Shaping a minibinder against a fungal cupin domain

How does a helix grip a surface that is part strand and part loop, where greasy side chains lie among charges and exposed backbone groups? Covering such a site displaces water, and any polar group buried along the way needs a new partner. Here the site belongs to an (S)-ureidoglycine aminohydrolase cupin domain-containing protein from leotiomyceta, and the binder is a helical protein of 67 residues.

Target sequence: MGSILSRVSSNSKNTTTTAKEAKMAPVGMTYYEKAQSTFKPPLIANENAFLGDISSSEKNDADKPISCGLYRLEKGTPLVYEYTYHEMKIILEGEFEISDETGQKVTAKPGDVFYFPKGAKITFTTPSYGLAFYTGQRKEGAA

Starting binder: SAAEEARAARERYRRILRLYRKTKAKGPFTAYDRQRLRFEINNFLYQQKGATPAQRARLERILAELQ

The predicted pose of the binder on its target:
């Protein structure tokens, strides 16, 4: 049993591991500076739909991960998506026309927030372009 | 017209098949490859008018492979 003091100074990350020392390791955040303008989601469908994840909690919680990213749609082919997981979305730029199978249709503008429940089939269109941030309860890349 | 829709469906179907074959030839599908193909196929099945039953069946089989 004895605690060891002598090795802390040299920054050897492998040198000591007590239950107390391991528990004292802080958990860091991850910062994505100006992701709205710097992250370019890849083409995912048709000529005009772009989507890509920025970050995921999957490595820290494989059971109930959340994954976030950007979705961009240019004027053109409508995008239809059927959710197999729950997702929240906020509109960041431009505009979308968003509709569900219940007949609800919304002209979405920056600042508008949407909840897409598991099972929802959603149609996205735009007269110009739209950019949105999303967080869905799913593994990275599973959209 | 029905002829225009059938031509458009055929052209889109062929484009999706080319994507599938090219992607498959590169090796095992990545998460992005599966995502890309799922989006293309689902949007075809949901919205493309003029698709034949054979075109739909082929794409549904590919979609099942991507699960």
């Amino acid at each position: 049993m004895g605690s060891i003091l002598s090795r802390v100074s040299s920054n050897s990350k492998n040198t000591t591991t007590t239950a107390k020392e391991a528990k004292m390791a802080p958990v860091g955040m991850t910062y994505y500076e100006k992701a709205q303008s710097t992250f370019k989601p890849p083409l995912i469908a048709n000529e005009n739909a772009f989507l890509g994840d920025i970050s995921s909690s999957e490595k820290n919680d494989a059971d109930k991960p959340i994954s976030c990213g950007l979705y961009r749609l240019e004027k053109g082919t409508p995008l239809v998506y059927e959710y197999t997981y729950h997702e929240m979305k906020i509109i960041l730029e431009g505009e979308f026309e968003i509709s569900d199978e219940t007949g609800q249709k919304v002209t979405a503008k920056p600042g508008d927030v949407f909840y897409f429940p598991k099972g929802a089939k959603i149609t996205f269109t735009t007269p110009s372009y739209g950019l949105a941030f999303y967080t869905g309860q799913r593994k990275e890349g599973a959209a | 017209s029905a002829a225009e829709e059938a031509r458009a469906a055929r052209e889109r179907y062929r484009r999706i098949l080319r994507l599938y074959r090219k992607t498959k030839a590169k090796g095992p599908f990545t998460a992005y490859d599966r995502q890309r193909l799922r989006f293309e196929i689902n949007n075809f099945l949901y919205q493309q008018k003029g698709a034949t039953p054979a075109q739909r069946a082929r794409l549904e089989r590919i979609l099942a492979e991507l699960q």

Every structure and outcome here reflects a computational prediction of the interface, with nothing measured at the bench. Each trial makes substitutions in the baseline, meaning the best binder so far.

What happens when N43Q and Y46L are made together in the binder's second helix? Asn43 rests on target Val80 and hydrogen-bonds to its backbone, while Tyr46 lies against target Val80 and Lys121 and bonds to Glu82. The pair is predicted to be beneficial and enters the baseline. Gln43 keeps the backbone bond and reaches target Leu79. Leu46 nestles among target Val80, Tyr81, Glu82 and Lys121, its backbone bonding to that lysine. A longer amide and a compact hydrophobe may fit these strands better, though their contributions cannot be separated.

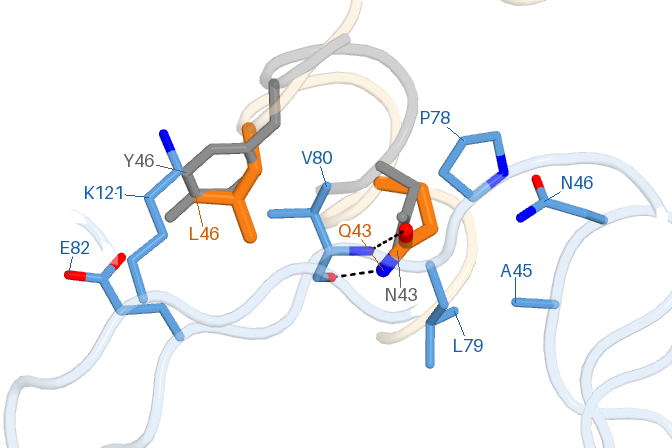
N43Q and Y46L near target Leu79, Val80, Glu82 and Lys121, with old side chains gray, new ones orange and target residues blue. Throughout, dashed lines are the polar contacts of just the one model drawn; the discussion ignores those that don't recur across predictions.

How does E40N fare? Glu40, midway along the second helix, touches target Ala45 and bonds to the backbone of Asn46. The substitution is predicted to be beneficial and is carried forward. Asn40 retains those contacts and adds a bond to the backbone of target Ile44. An amide both donates and accepts hydrogen bonds, which probably suits this loop better than a carboxylate that only accepts them.

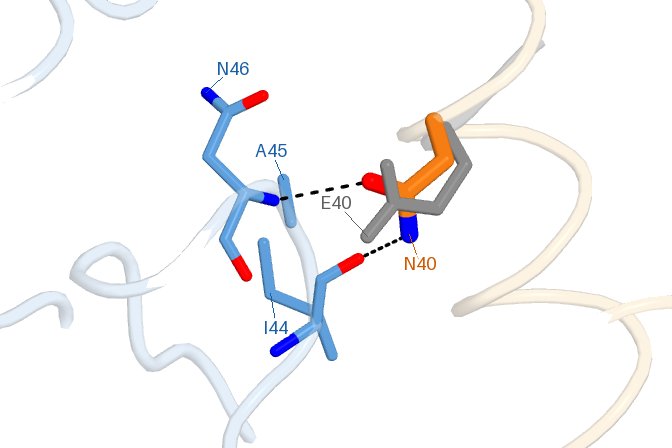
E40N beside target Ile44, Ala45 and Asn46.

What follows from R36F with L46Q? Binder Arg36 lies along target Leu43 and Ile44, and Leu46 occupies the strand patch around target Val80. The prediction is strongly deleterious, so the baseline stands. Phe36 keeps the arginine's partners, but Gln46 only grazes target Glu82 and Lys121. Lost nonpolar packing at position 46 is a likely cause, although Phe36 may contribute.

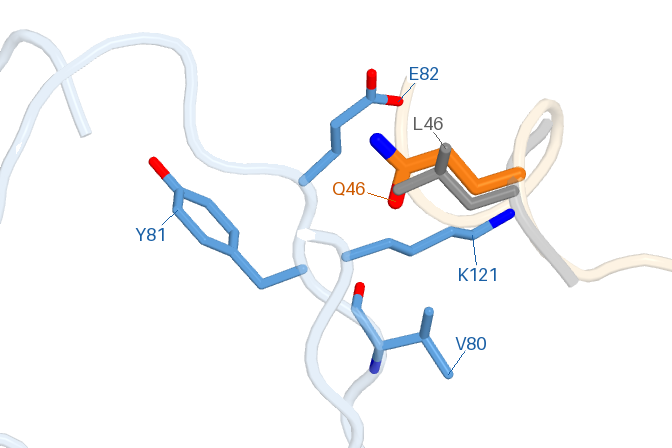
L46Q with target Val80, Tyr81, Glu82 and Lys121.

What do Y32N and R38P do? Binder Tyr32 covers target Pro42, Leu43 and Ile44 and bonds to the Leu43 backbone. Arg38 bonds to the backbone of Gly141 and Ala143 in the target's tail. Together they are predicted to be highly deleterious. Asn32 reaches only target Pro42, and Pro38 makes no lasting contact. The smaller side chain uncovers the loop, and proline may also distort the helix.

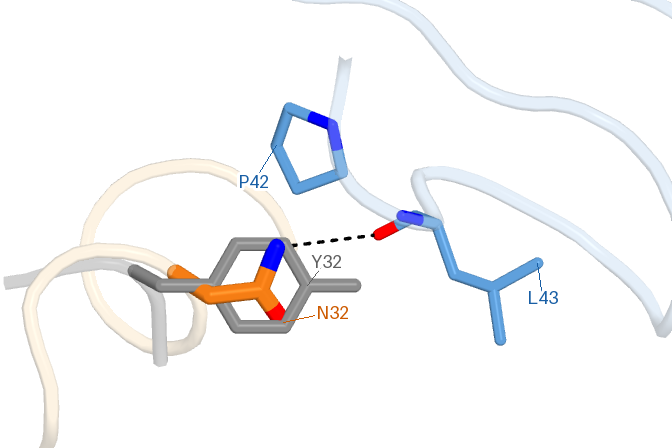
Y32N near target Pro42 and Leu43, with the old binder laid onto the new pose.

How does the interface respond to Q43Y and L46E? Binder Gln43 holds the backbone of target Val80, and Leu46 packs a turn further along. This trial is predicted to be strongly deleterious. Tyr43 leans on target Val80 without the hydrogen bond, while Glu46 merely brushes target Glu82 and Thr84. Repulsion between the glutamates could compound the lost bonding and packing.

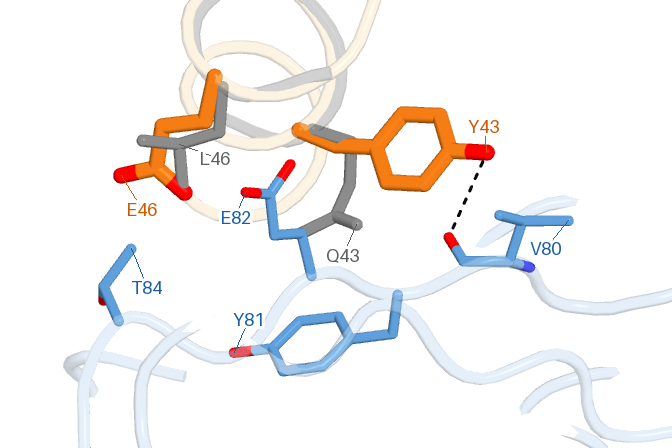
Q43Y and L46E near target Val80, Glu82 and Thr84, with the old binder laid onto the new pose.

What about R12F, in the first helix? Arg12 hydrogen-bonds to target Asn46. The substitution is predicted to be neutral, and the baseline keeps its arginine. Phe12 hardly meets that asparagine, which suggests the bond adds little.

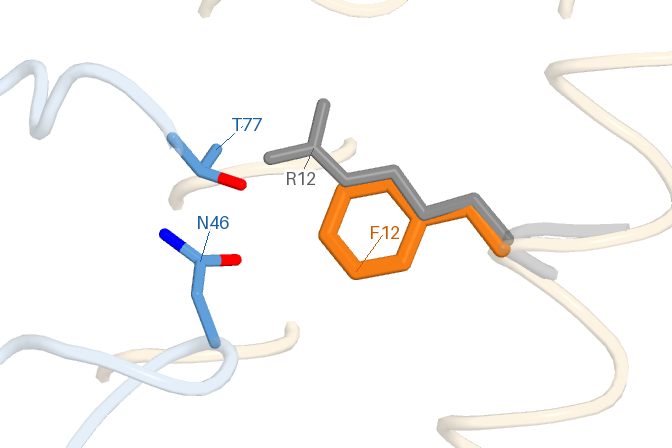
R12F near target Asn46 and Thr77.

What comes of pairing R38F with N40M? Binder Arg38 bonds to the target's tail, and Asn40 to the backbone of target Ile44 and Asn46. A strongly deleterious effect is predicted. Phe38 just skims target Ala143, and Met40 rests on target Ala45 and Asn46 without the amide's bonds. Packing alone probably cannot satisfy the loop's polar backbone, though the two substitutions may share the cost.

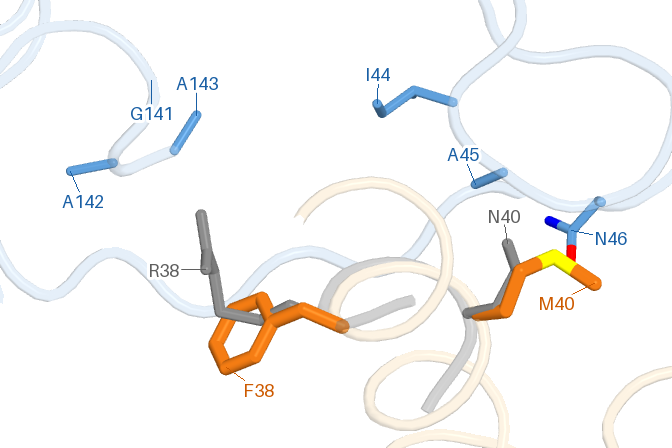
R38F and N40M with target Ile44 to Asn46 and Gly141 to Ala143.

How does Q47L turn out? Gln47, late in the second helix, sits against target Val80. The change is predicted to be deleterious. Leu47 still touches that valine, but neighboring binder Leu46 loses its packing with target Tyr81 and Glu82 and its backbone bond to Lys121. The new leucine's broad tip may alter how this end of the helix seats.

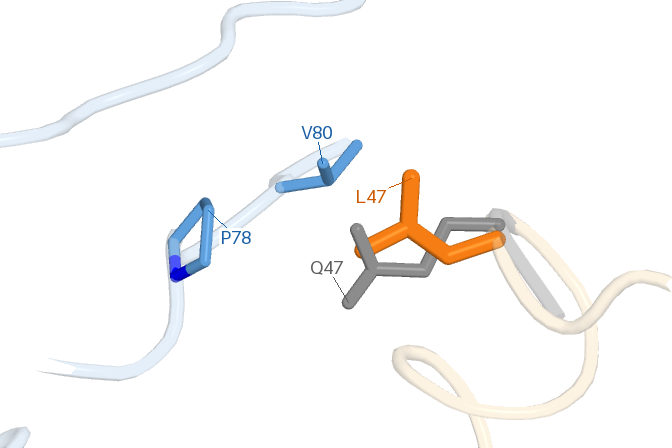
Q47L beside target Pro78 and Val80.

What is the effect of R38K? Arg38 bonds to the backbone of target Gly141 and Ala143. The prediction is neutral, leaving the baseline unchanged. Lys38 has no persistent partner on the target, so the bonds to the tail appear dispensable, at least when a long, positive side chain remains.

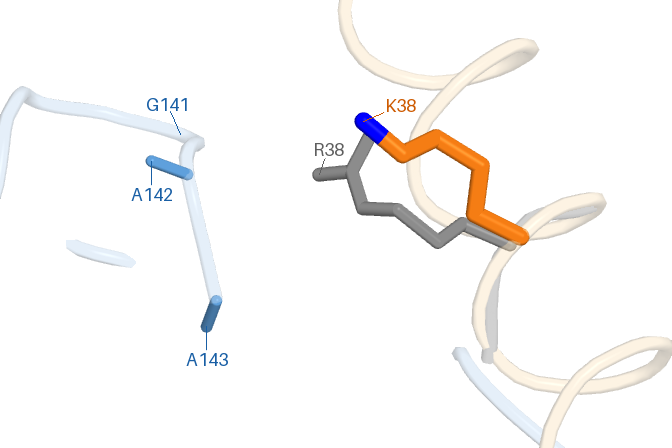
R38K near target Gly141, Ala142 and Ala143.

And R12V? The binder arginine's contact is again its bond to target Asn46. This substitution is also predicted to be neutral and is set aside. Val12 makes no stable contact, further evidence that the interface depends little on this position.

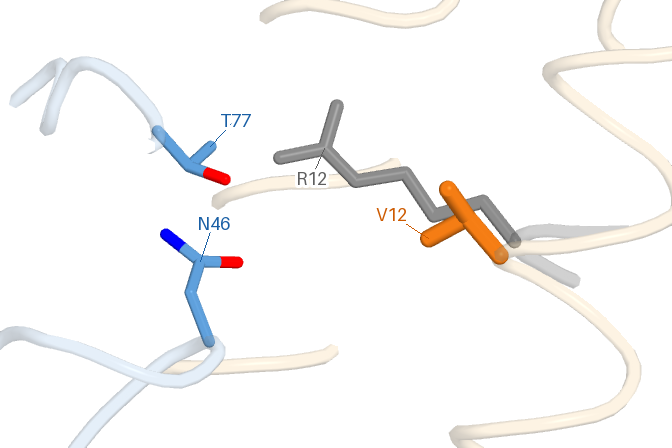
R12V near target Asn46 and Thr77.

What does R18K change? Arg18 sits in the first helix and has no regular contact with the target. The swap is predicted to be neutral and is not kept. Lys18 likewise stays clear of the target, and preserving the charge presumably leaves little disturbed.

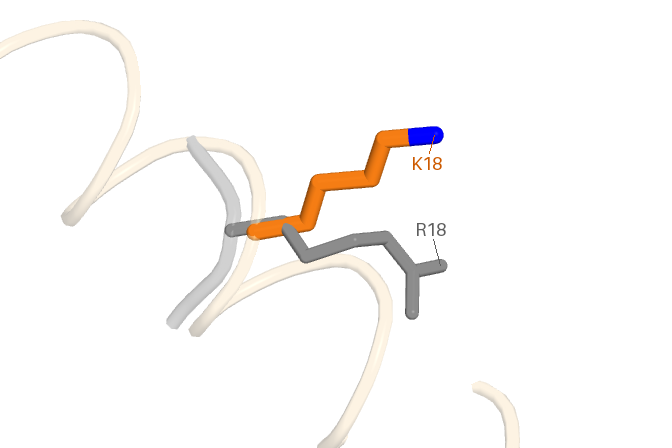
R18K, with no target residue close enough to be drawn.

How do F39Y and Q43R fare together? Binder Phe39 sits among target Ile44, Ala45, Tyr81 and Ala143, while Gln43 touches target Leu79 and bonds to Val80. They are predicted to be severely deleterious. The variant cannot be placed reliably on the target, so its contacts offer no explanation. Burying a hydroxyl or a charge at the center of the interface could be costly.

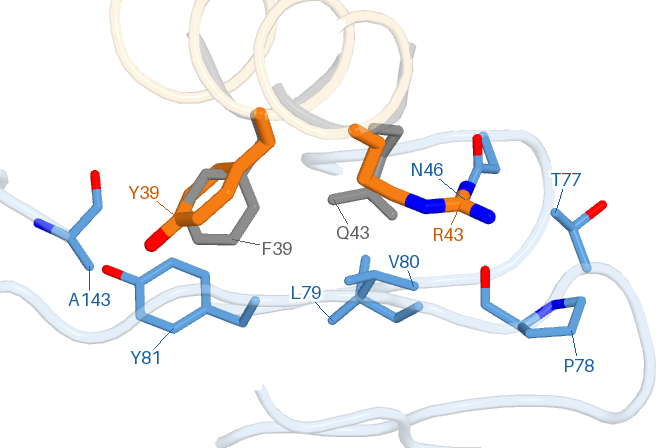
F39Y and Q43R laid onto the earlier pose, near target Leu79, Val80, Tyr81 and Ala143.

What happens with Y32I and L46V? Binder Tyr32 covers the target loop at one end of the interface, and Leu46 covers the strands at the other. The predicted effect is strongly deleterious. Ile32 retains only target Pro42, Val46 only target Glu82, and the binder shifts its pose. These shorter, beta-branched residues are hydrophobic, so reach and shape seem to matter too.

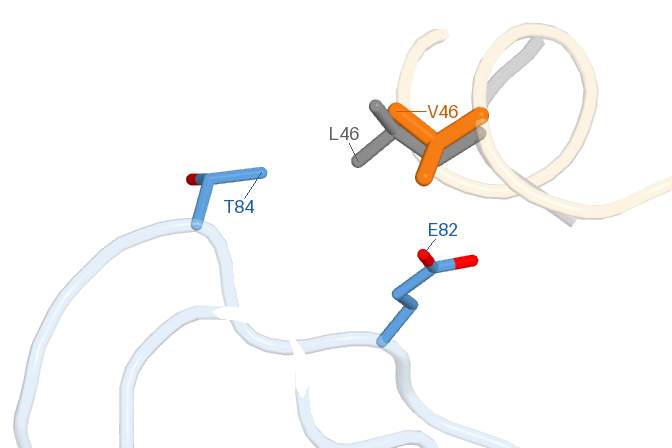
L46V near target Glu82 and Thr84, with the old binder laid onto the new pose.

What if Y32N comes with R36Y? Both original residues touch target Leu43 and Ile44, and Tyr32 also meets target Pro42. The combination is predicted to be highly deleterious. Tyr36 keeps the arginine's partners, whereas Asn32 loses steady hold of the target. A tyrosine one turn away apparently cannot stand in for Tyr32, although neither substitution is tested alone.

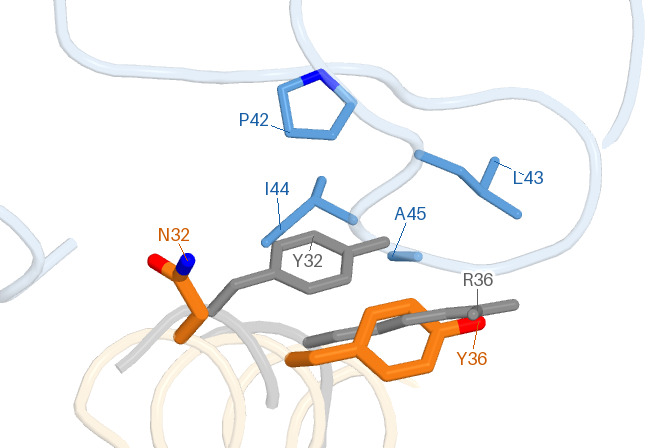
Y32N and R36Y along target Pro42 to Ala45.

How does R38K combine with N40T? Binder Arg38 bonds to the backbone of the target's tail, and Asn40 to that of the loop around target Ala45. Here the prediction is strongly deleterious. Lys38 only brushes target Ala142, and Thr40 has faint contact with target Ile44, Ala45 and Asn46. Because R38K alone is neutral, N40T is the likelier cause, with threonine probably too short to replace the amide's bonds.

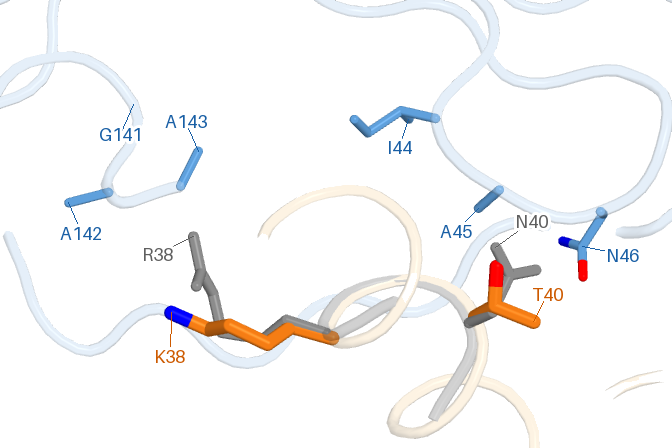
R38K and N40T with target Ile44 to Asn46 and Gly141 to Ala143.

What does L46A do by itself? Binder Leu46 contacts target Val80, Tyr81, Glu82 and Lys121. The substitution is predicted to be strongly deleterious. Ala46 scarcely reaches target Glu82, and even distant binder Tyr32 loses contact with target Ile44. This trial isolates position 46 and suggests that its nonpolar bulk helps seat the whole helix.

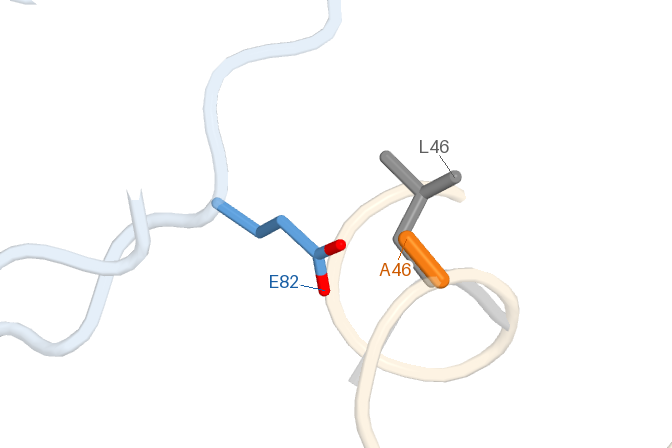
L46A near target Glu82, with the old binder laid onto the new pose.

What results from R38V and Q43L? Binder Arg38 bonds to the target's tail, and Gln43 to the backbone of target Val80. The pair is predicted to be severely deleterious, and no dependable binding arrangement emerges. A leucine side chain cannot form the glutamine's bond, and valine is a poor helix former, but without contacts to inspect both explanations are tentative.

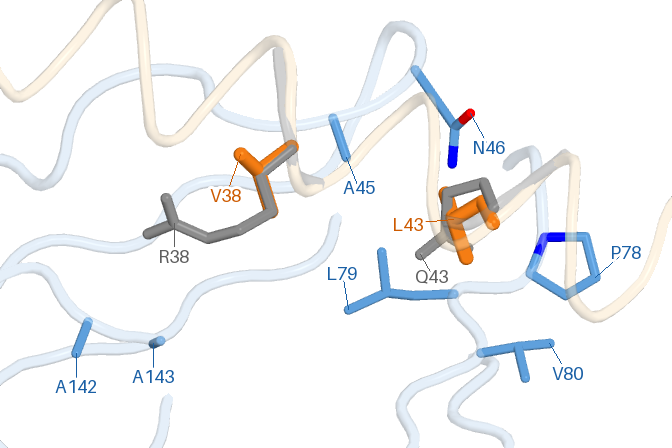
R38V and Q43L laid onto the earlier pose, near target Leu79, Val80, Ala142 and Ala143.

And R38E with Q43V? These replace the same binder side chains, which bond to the backbone of target Gly141, Ala143 and Val80. Again the prediction is severely deleterious, with the binder's placement uncertain. Valine offers the strand no polar group, and glutamate may be repelled by the carboxylate at the end of the target chain. Neither idea can be checked against contacts.

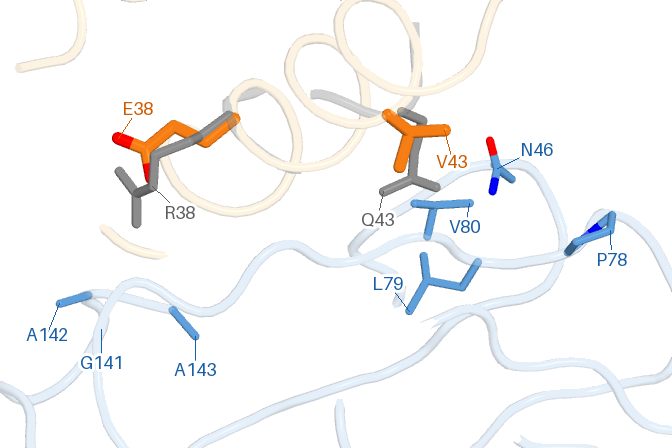
R38E and Q43V laid onto the earlier pose, near target Leu79, Val80 and Gly141 to Ala143.

What happens when R12F accompanies Q47T? Binder Arg12 bonds to target Asn46, and Gln47 rests on target Val80. The pair is predicted to be beneficial and becomes the baseline. Phe12 only grazes the asparagine, Thr47 stays on the valine, and binder Leu46 loses its contact with target Tyr81 and its backbone bond to Lys121. Since R12F alone is neutral, the gain probably comes from Thr47 or from the combination, but the contacts do not explain it.

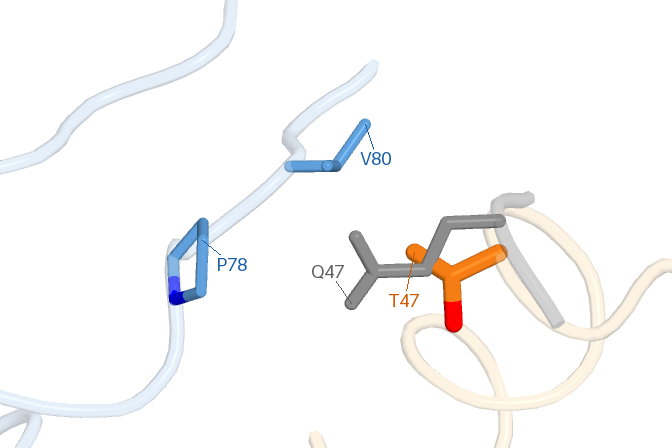
Q47T beside target Pro78 and Val80.

The best design of the series carries R12F, E40N, N43Q, Y46L and Q47T. It ranks far above the start, and its interface is predicted with confidence.

Final binder: SAAEEARAAREFYRRILRLYRKTKAKGPFTAYDRQRLRFNINQFLLTQKGATPAQRARLERILAELQ

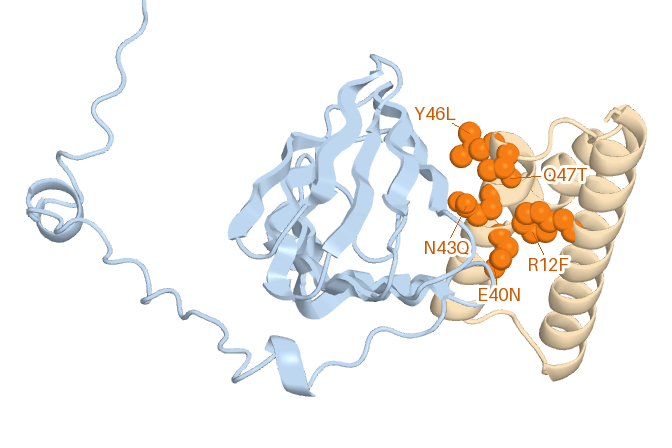
The final complex, with the target pale blue, the binder pale orange and side chains that differ from the start as orange spheres.

The predictions favor a binder whose second helix packs at both ends and offers amides to the target's backbone in between. At one end, they prefer a large aromatic residue like Tyr32, which covers target Pro42 to Ile44 and bonds to the loop, with binder Gln35 and Arg36 packing alongside. Binder Phe39 bridges the target's loop, strand and tail, although its importance is never tested separately. Binder Asn40 suits the backbone of target Ile44 and Asn46, and Gln43 suits that of target Val80. At the other end, the favored binder residues are leucine at 46, for nonpolar bulk against target Val80 and Glu82, and a compact threonine at 47.

Binder position 12 tolerates varied side chains, and positions 18 and 38 accept lysine. The predictions disfavor alanine at 46 and leucine at 47. On the less direct evidence of paired substitutions, they also argue against shrinking Tyr32, replacing the amides at 40 and 43, putting glutamine, glutamate or valine at 46, and placing proline, an acid or a hydrophobic residue at 38.